# Editing a nanobody against a Y3-like domain protein

The target was the glycan binding protein Y3-like domain-containing protein from Monilinia vaccinii-corymbosi.

Target sequence: MKLFNLSIFTVLSLTSSTAHADCFTTGYVGVPSLAYNQIEKICGEDLAGNLAINLSKGKCLPLQSFHYDFTIYNLKKGQNSLSVGDCVAYMKKQIACSRGGDTSYSNIGWRFVADPNAGDCLH

Starting nanobody, numbered sequentially along the chain: QVQLQESGGGLVQAGGSLRLSCKASGITSSIRRMTWYRQAPGKERELVALIREWGSTKTVDSVKGRFTISRDNVQNTVYLEMNNLKPEDTAVYYCNAKVHGSGAQYWGQGTQVTVSS

Structure prediction before any mutation:
Amino acid sequence: MKLFNLSIFTVLSLTSSTAHADCFTTGYVGVPSLAYNQIEKICGEDLAGNLAINLSKGKCLPLQSFHYDFTIYNLKKGQNSLSVGDCVAYMKKQIACSRGGDTSYSNIGWRFVADPNAGDCLH
Amino acid sequence: QVQLQESGGGLVQAGGSLRLSCKASGITSSIRRMTWYRQAPGKERELVALIREWGSTKTVDSVKGRFTISRDNVQNTVYLEMNNLKPEDTAVYYCNAKVHGSGAQYWGQGTQVTVSS
């Protein structure tokens, strides 16, 4: 899909093209590479799967001097299922924001939040 | 902005129980964490328990096993159930909310808990 202006054959940029993220403009500055290394495991073990109406799931990832909170919210008016692949793809968009992001995607009925904060998971 | 209102404090004899409530209003979808703090006369304010938006909780060791924090997702209300109360639990209890993507936090006005021996 898409790709006409690629440098020729692709791509270094890619498609960043992808669905947007609503980045936080304030708050702690995270380190995306540290979160990227863990997000597939977190999605597979903690976040993906079925979720009933009005519920959310989350995971705190402790890093050396700070942490990320990852949260998903079911926006459908019934049960919704999130694949591991979609969890990773959409959460990576939030992680790519330097201060994290918080984006609702009405077409799939999910809200994804990646939110770096100072201190450990108790803070 | 978020507004918080505590309730449920009062006078109780040692060994008794109380349930505190903290109702949040305003832009409550932005809340990432709610926390109970307490402050006894002449002492610094201290954290008691917290709950994150997905339900994960923590309590400090001095009240672990006696106090439980919980939340009603529909009512935007956080509770602190306090059991086996002791005179040293006497304090003003404050509800606190922190929001996503911000260093901002919000406080209630506090509710007094007094435990008599």
């Amino acid at each position: 899909m898409k790709l006409f202006n690629l440098s020729i054959f692709t791509v270094l940029s890619l498609t960043s093209s992808t669905a947007h993220a609503d980045c936080f403009t304030t708050g702690y500055v995270g380190v995306p590479s540290l979160a990227y290394n863990q997000i597939e495991k977190i999605c597979g073990e903690d976040l993906a799967g079925n979720l009933a109406i009005n519920l959310s799931k989350g995971k705190c990832l402790p890093l050396q001097s700070f942490h990320y909170d990852f949260t998903i919210y079911n926006l459908k008016k019934g049960q919704n299922s999130l694949s591991v692949g979609d969890c990773v793809a959409y959460m990576k968009k939030q992680i790519a924001c330097s201060r994290g992001g918080d984006t609702s995607y009405s077409n799939i009925g999910w809200r994804f939040v990646a939110d770096p904060n100072a201190g450990d998971c108790l803070h | 902005q978020v507004q918080l209102q505590e309730s449920g404090g009062g006078l109780v004899q040692a060994g008794g129980s109380l349930r505190l409530s903290c109702k949040a209003s305003g832009i409550t979808s932005s809340i990432r964490r709610m926390t109970w703090y307490r402050q006894a006369p002449g002492k610094e304010r201290e954290l008691v328990a917290l709950i994150r938006e997905w339900g994960s909780t923590k309590t400090v060791d001095s009240v672990k096993g006696r106090f439980t924090i919980s939340r009603d997702n529909v009512q935007n209300t956080v509770y602190l159930e306090m059991n086996n109360l002791k005179p040293e639990d006497t304090a003003v209890y404050y509800c606190n909310a922190k929001v996503h993507g911000s260093g901002a936090q919000y406080w209630g006005q506090g509710t007094q808990v007094t435990v008599s021996s």

All structures and binding effects here were computed, not measured.

## Trial 1: W to R at position 54, H to R at position 100

The modelled interaction became far weaker, with no reliable pose. In the incumbent, W54 in CDR2 had lain against target strand residues K57, G58, K59, D69 and T71. H100 in CDR3 had touched target F24 and V113 and hydrogen-bonded to D115. Losing either ring could have been responsible.

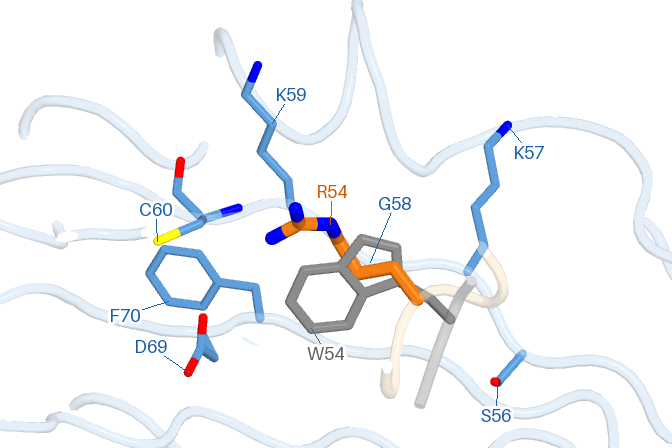
W to R at position 54 near target K57, G58 and K59, with the old side chain gray, the new one orange and target residues blue. The close-ups each come from a single predicted structure, whose polar contacts are dashed; the discussion ignores those that don't recur across predictions.

## Trial 2: G to T at position 101

This edit was predicted to impair binding. The backbone of CDR3 G101 had hydrogen-bonded to target T26 and D115. Threonine kept the first bond and added one to target G27, but lost D115, while binder H100 left target V113. A branched side chain may fit poorly where the backbone approaches so closely.

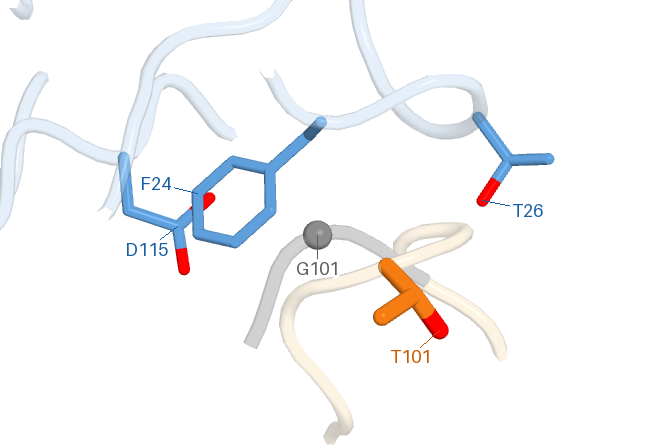
G to T at position 101, with target F24, T26 and D115.

## Trial 3: R to T at position 32, W to S at position 54

Predicted binding fell sharply, and no dependable pose emerged. R32 in CDR1 had only grazed the target, so removing the broad ring of binder W54 seemed the likelier cause, though neither edit was isolated.

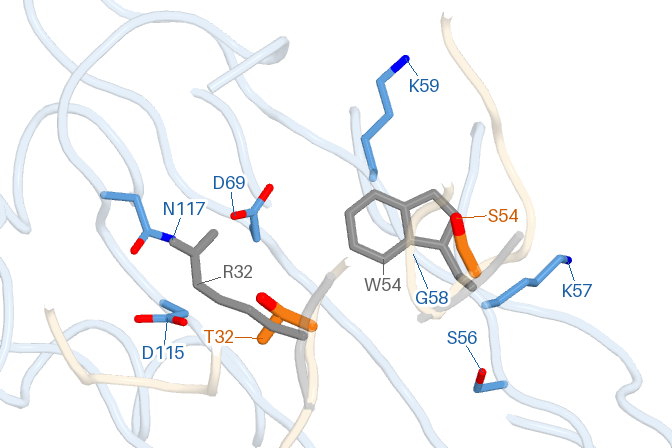
W to S at position 54 and R to T at position 32, with target K57, K59, D69 and N117.

## Trial 4: R to P at position 52, G to S at position 101

The pair greatly weakened the modelled interaction. R52 in CDR2 had formed a salt bridge with target D69 and a hydrogen bond to the C121 backbone; proline made no lasting contact. Binder S101 still bonded to target T26 and D115, which pointed toward position 52 as the costlier edit.

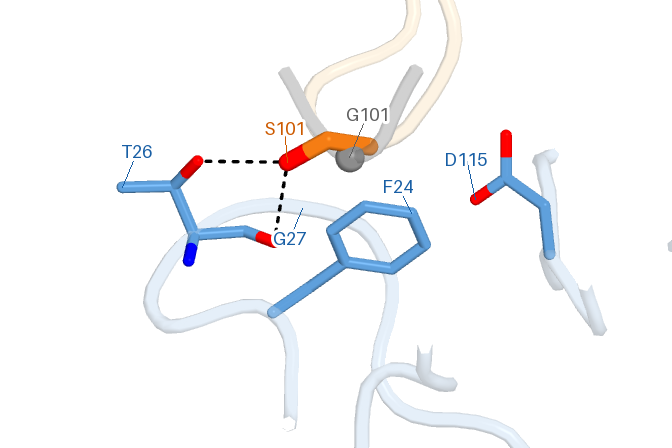
G to S at position 101, with target F24, T26, G27 and D115.

## Trial 5: L to T at position 50, R to G at 52, K to S at 58, G to D at 101

Binding was predicted to be severely impaired, and the pose was uncertain. The binder gave up the R52 salt bridge and the side chain of K58, which had rested on target L122. Its new D101 might also have been repelled by target D115.

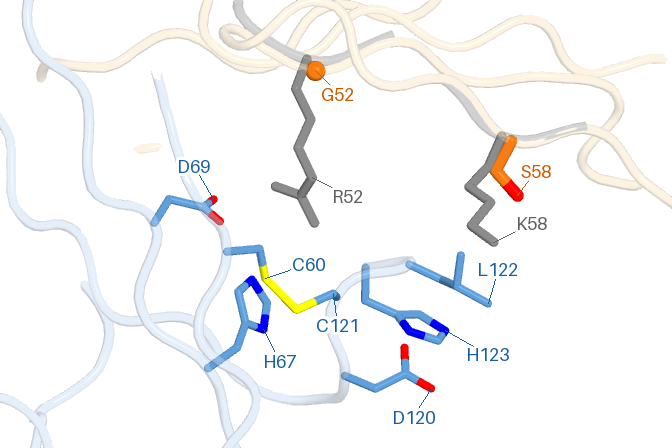
K to S at position 58 and R to G at position 52, laid onto the earlier pose near target D69, C121 and L122.

## Trial 6: R to Y at position 32, E to D at 53, G to N at 101, S to A at 102

The modelled interaction weakened, although binder Y32 gained hydrogen bonds to target D69 and N117. In CDR2, E53 had reached target T71 and Y73, whereas the shorter aspartate reached only Y73. Binder N101 bonded to target T26 but not D115, and A102 remained peripheral.

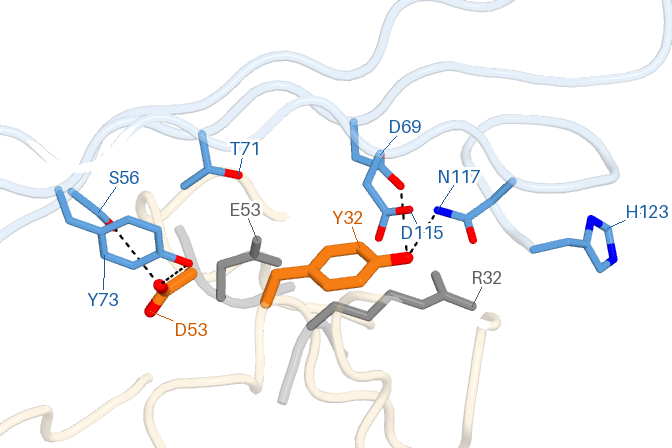
R to Y at position 32 and E to D at position 53, with target D69, T71, Y73 and N117.

## Trial 7: R to K at position 32, G to N at position 101

Together these were predicted to impair binding. Binder K32 formed salt bridges with target D69 and D115, and N101 bonded to T26 and D115. However, binder E53 lost target T71 and its hydrogen bond to Y73, so the local gains apparently came at a cost elsewhere.

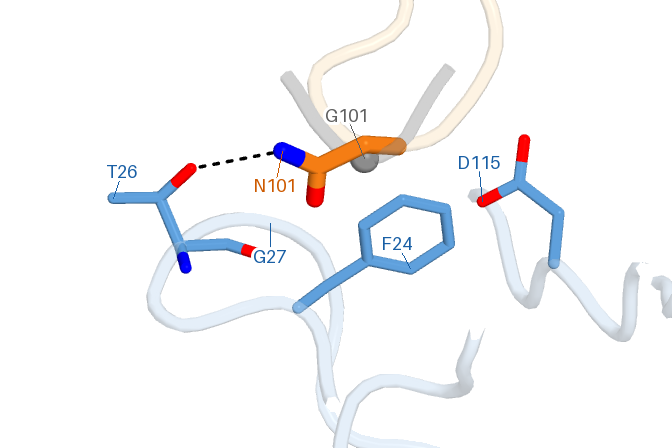
G to N at position 101, with target F24, T26, G27 and D115.

## Trial 8: R to D at position 32, R to M at 52, K to M at 58, G to F at 101

A much weaker modelled interaction resulted, without a trustworthy pose. The binder shed three positive charges and gained an acid near target D69 and D115. Electrostatic mismatch was plausible, as was crowding by binder F101.

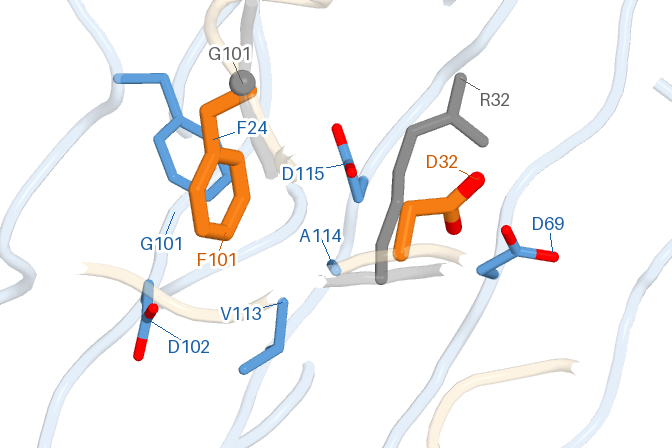
G to F at position 101 and R to D at position 32, laid onto the earlier pose near target F24, D69 and D115.

## Trial 9: S to T at position 29, R to K at 32, L to H at 50, R to N at 52

Predicted binding declined. Binder K32 paired with target D69, but N52 held neither of arginine's partners, D69 and C121. In CDR1, T29 lost the backbone hydrogen bond to target R111, while H50 in CDR2 only brushed target H123.

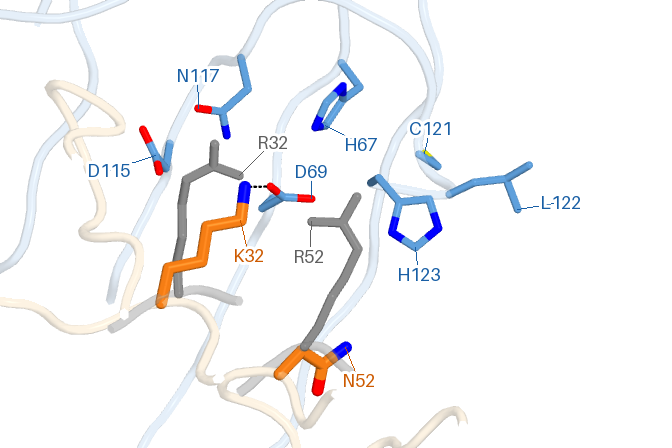
R to K at position 32 and R to N at position 52, with target D69, C121 and H123.

## Trial 10: E to R at position 53

The modelled interaction got weaker. Glutamate had hydrogen-bonded to target T71 and Y73; arginine merely leaned on Y73. Its positive charge may also have been unwelcome near target R111.

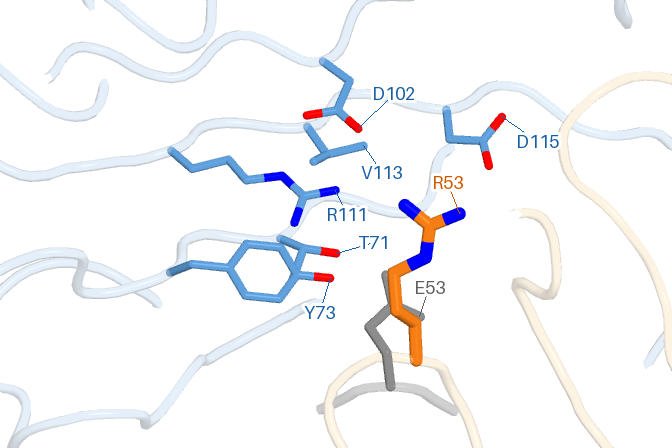
E to R at position 53, with target T71, Y73 and R111.

## Trial 11: S to D at position 29

Predicted binding was essentially unchanged, so the starting design remained the incumbent. Aspartate lost the backbone bond to target R111 and formed no salt bridge, while binder L50 settled against target L122. The R111 bond appeared dispensable.

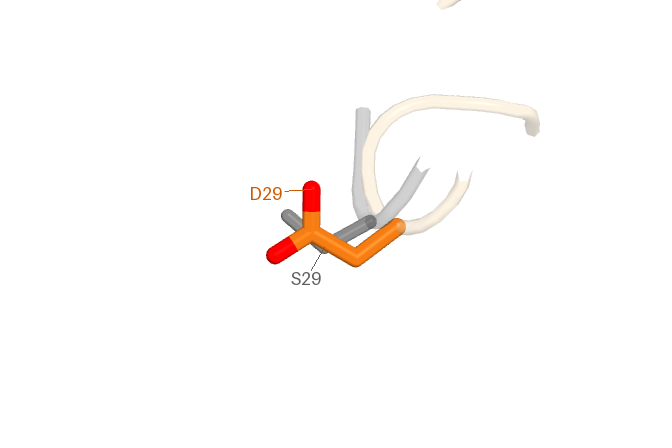
S to D at position 29, with no target residue close enough to draw.

## Trial 12: K to E at position 58, S to T at position 102

These edits were predicted to improve binding, and both entered the incumbent. Binder E58 still rested on target L122, and T102 still skimmed T26 and G27. Elsewhere, binder L50 met target L122, K98 met H123, and W54 bonded to the G58 backbone, but hydrogen bonds to R111, T71 and T26 disappeared. The contacts offered no clear explanation.

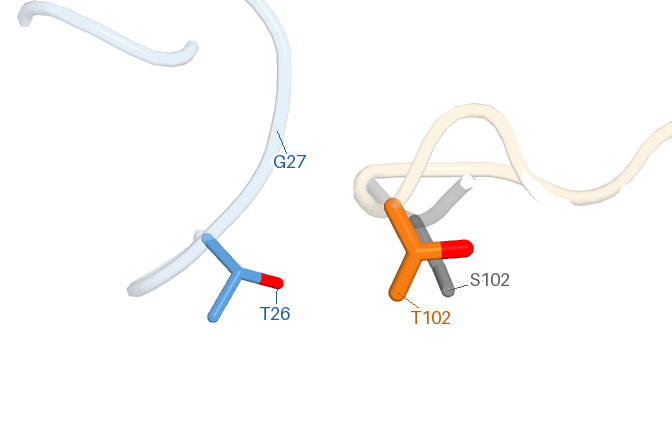
S to T at position 102, with target T26 and G27.

## Trial 13: R to I at position 32

Isoleucine weakened the modelled interaction. In the new incumbent, binder R32 had made a salt bridge with target D69, touched N117 and bonded to the H123 backbone. Isoleucine only pressed against D69, and binder R33 lost its own bridge to that residue. A hydrocarbon side chain probably suited this polar patch poorly.

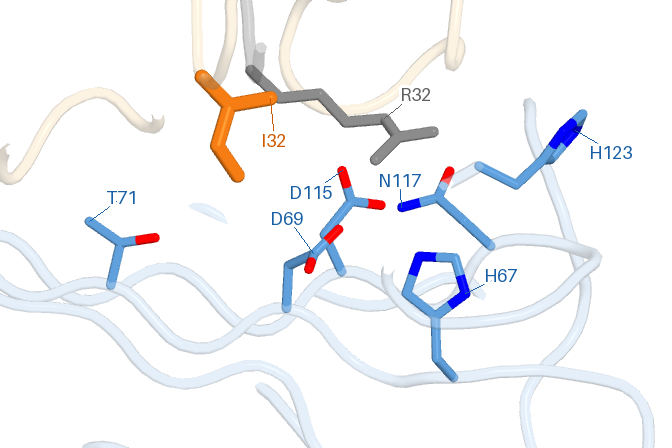
R to I at position 32, with target D69, N117 and H123.

## Trial 14: G to R at position 103

The modelled interaction strengthened, and the edit was kept. Glycine at this CDR3 position had scarcely reached target N117, and arginine only grazed G27 and Y28. The benefit may have been indirect: binder G101 regained its bond to target T26, and R32 gained one to N117.

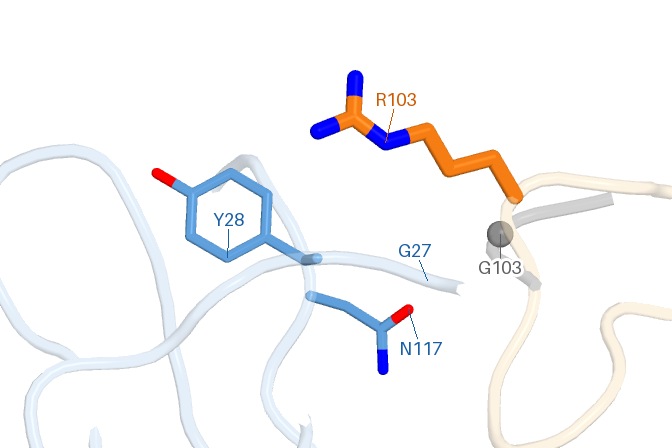
G to R at position 103, with target G27, Y28 and N117.

## Trial 15: R to K at position 33, E to P at 53, E to F at 58, T to S at 102

Predicted binding improved, and all four edits were carried forward. In CDR1, K33 bonded to the target backbone at L122 and H123 but gave up R33's salt bridge to D69, which binder R52 now made. Binder P53 kept a backbone bond to target S56 and contact with Y73, while losing glutamate's hydrogen bond to Y73. Binder F58 offered target L122 a hydrophobic partner, and S102 stayed marginal. No edit could be credited alone.

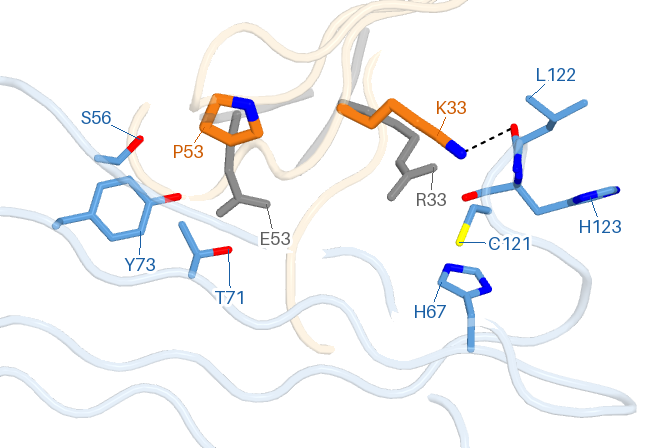
R to K at position 33 and E to P at position 53, with target S56, Y73, L122 and H123.

## Trial 16: R to Q at position 52, F to L at 58, H to Y at 100, S to A at 102

The combination was predicted to impair binding. Neutral binder Q52 lost target C60 and D69 and hardly reached C121. Binder Y100 bonded to target T71 and Y73 but lost histidine's bond to D115, while L58 kept L122 and A102 contributed little contact. The missing arginine was a plausible cause.

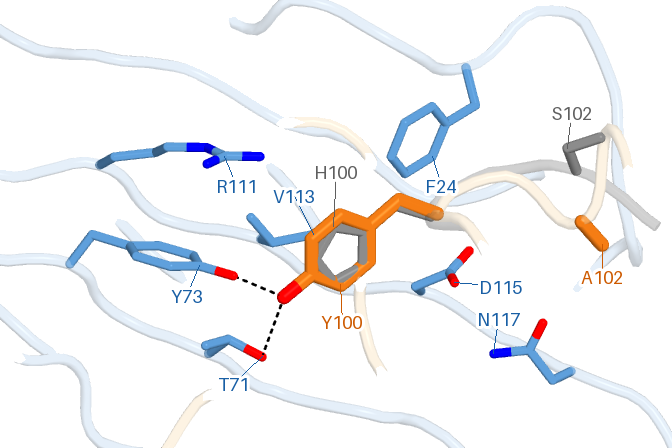
H to Y at position 100 and S to A at position 102, with target F24, T71, Y73 and D115.

## Trial 17: W to F at position 54, G to D at 101, S to R at 102, R to Y at 103

The modelled interaction weakened drastically, leaving no credible pose. Binder F54 had a smaller ring and lacked tryptophan's hydrogen-bond donor, while D101 brought an acid toward target D115. The two neighboring CDR3 edits further obscured the cause.

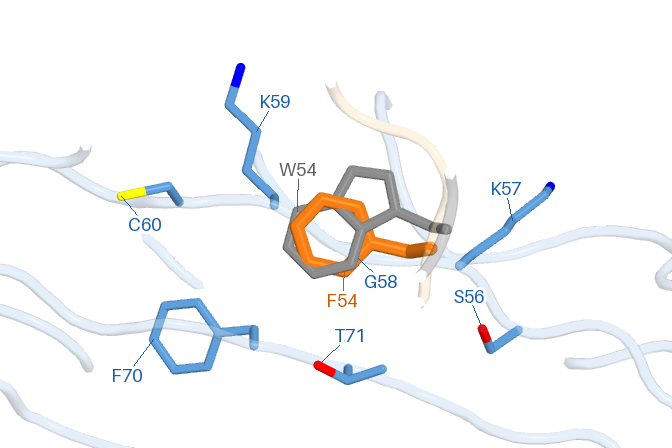
W to F at position 54, with target K57, G58, K59 and T71.

## The final design

The best design came from trial 15, with a confidently modelled interface and far stronger predicted binding than the start. It differed by R to K at position 33, E to P at 53, K to F at 58 and G to R at 103.

Final sequence: QVQLQESGGGLVQAGGSLRLSCKASGITSSIRKMTWYRQAPGKERELVALIRPWGSTFTVDSVKGRFTISRDNVQNTVYLEMNNLKPEDTAVYYCNAKVHGSRAQYWGQGTQVTVSS

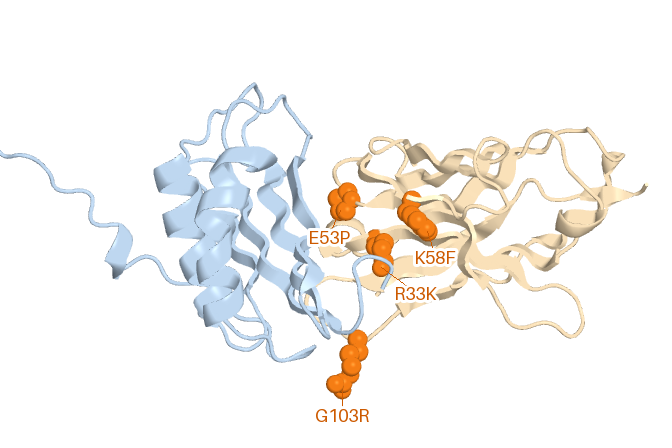
The whole final complex, with the target pale blue, the binder pale orange and side chains differing from the start as orange spheres.

## What this target wants from a binder

The predictions favored a broad tryptophan at binder position 54 against target K57, G58 and K59, and a long, positive arginine at 52 reaching D69 and C121. Every variant replacing either fared worse, although each carried other edits. They likewise favored glycine at 101, its backbone bonded to target T26 and D115, beside histidine at 100 against F24 and V113.

Around target N117 and the terminal L122 and H123, the favored binder had basic residues at 32 and 33 and hydrophobic ones at 50 and 58, although 58 accepted varied chemistry. Position 53 accommodated glutamate or proline against target Y73. Arginine at 103 helped with little direct contact, and position 29 tolerated aspartate.

The clearest things to avoid, each tested alone, were isoleucine at 32, arginine at 53 and threonine at 101. More broadly, the predictions favored keeping W54, R52 and G101 in place while refining the positions around them.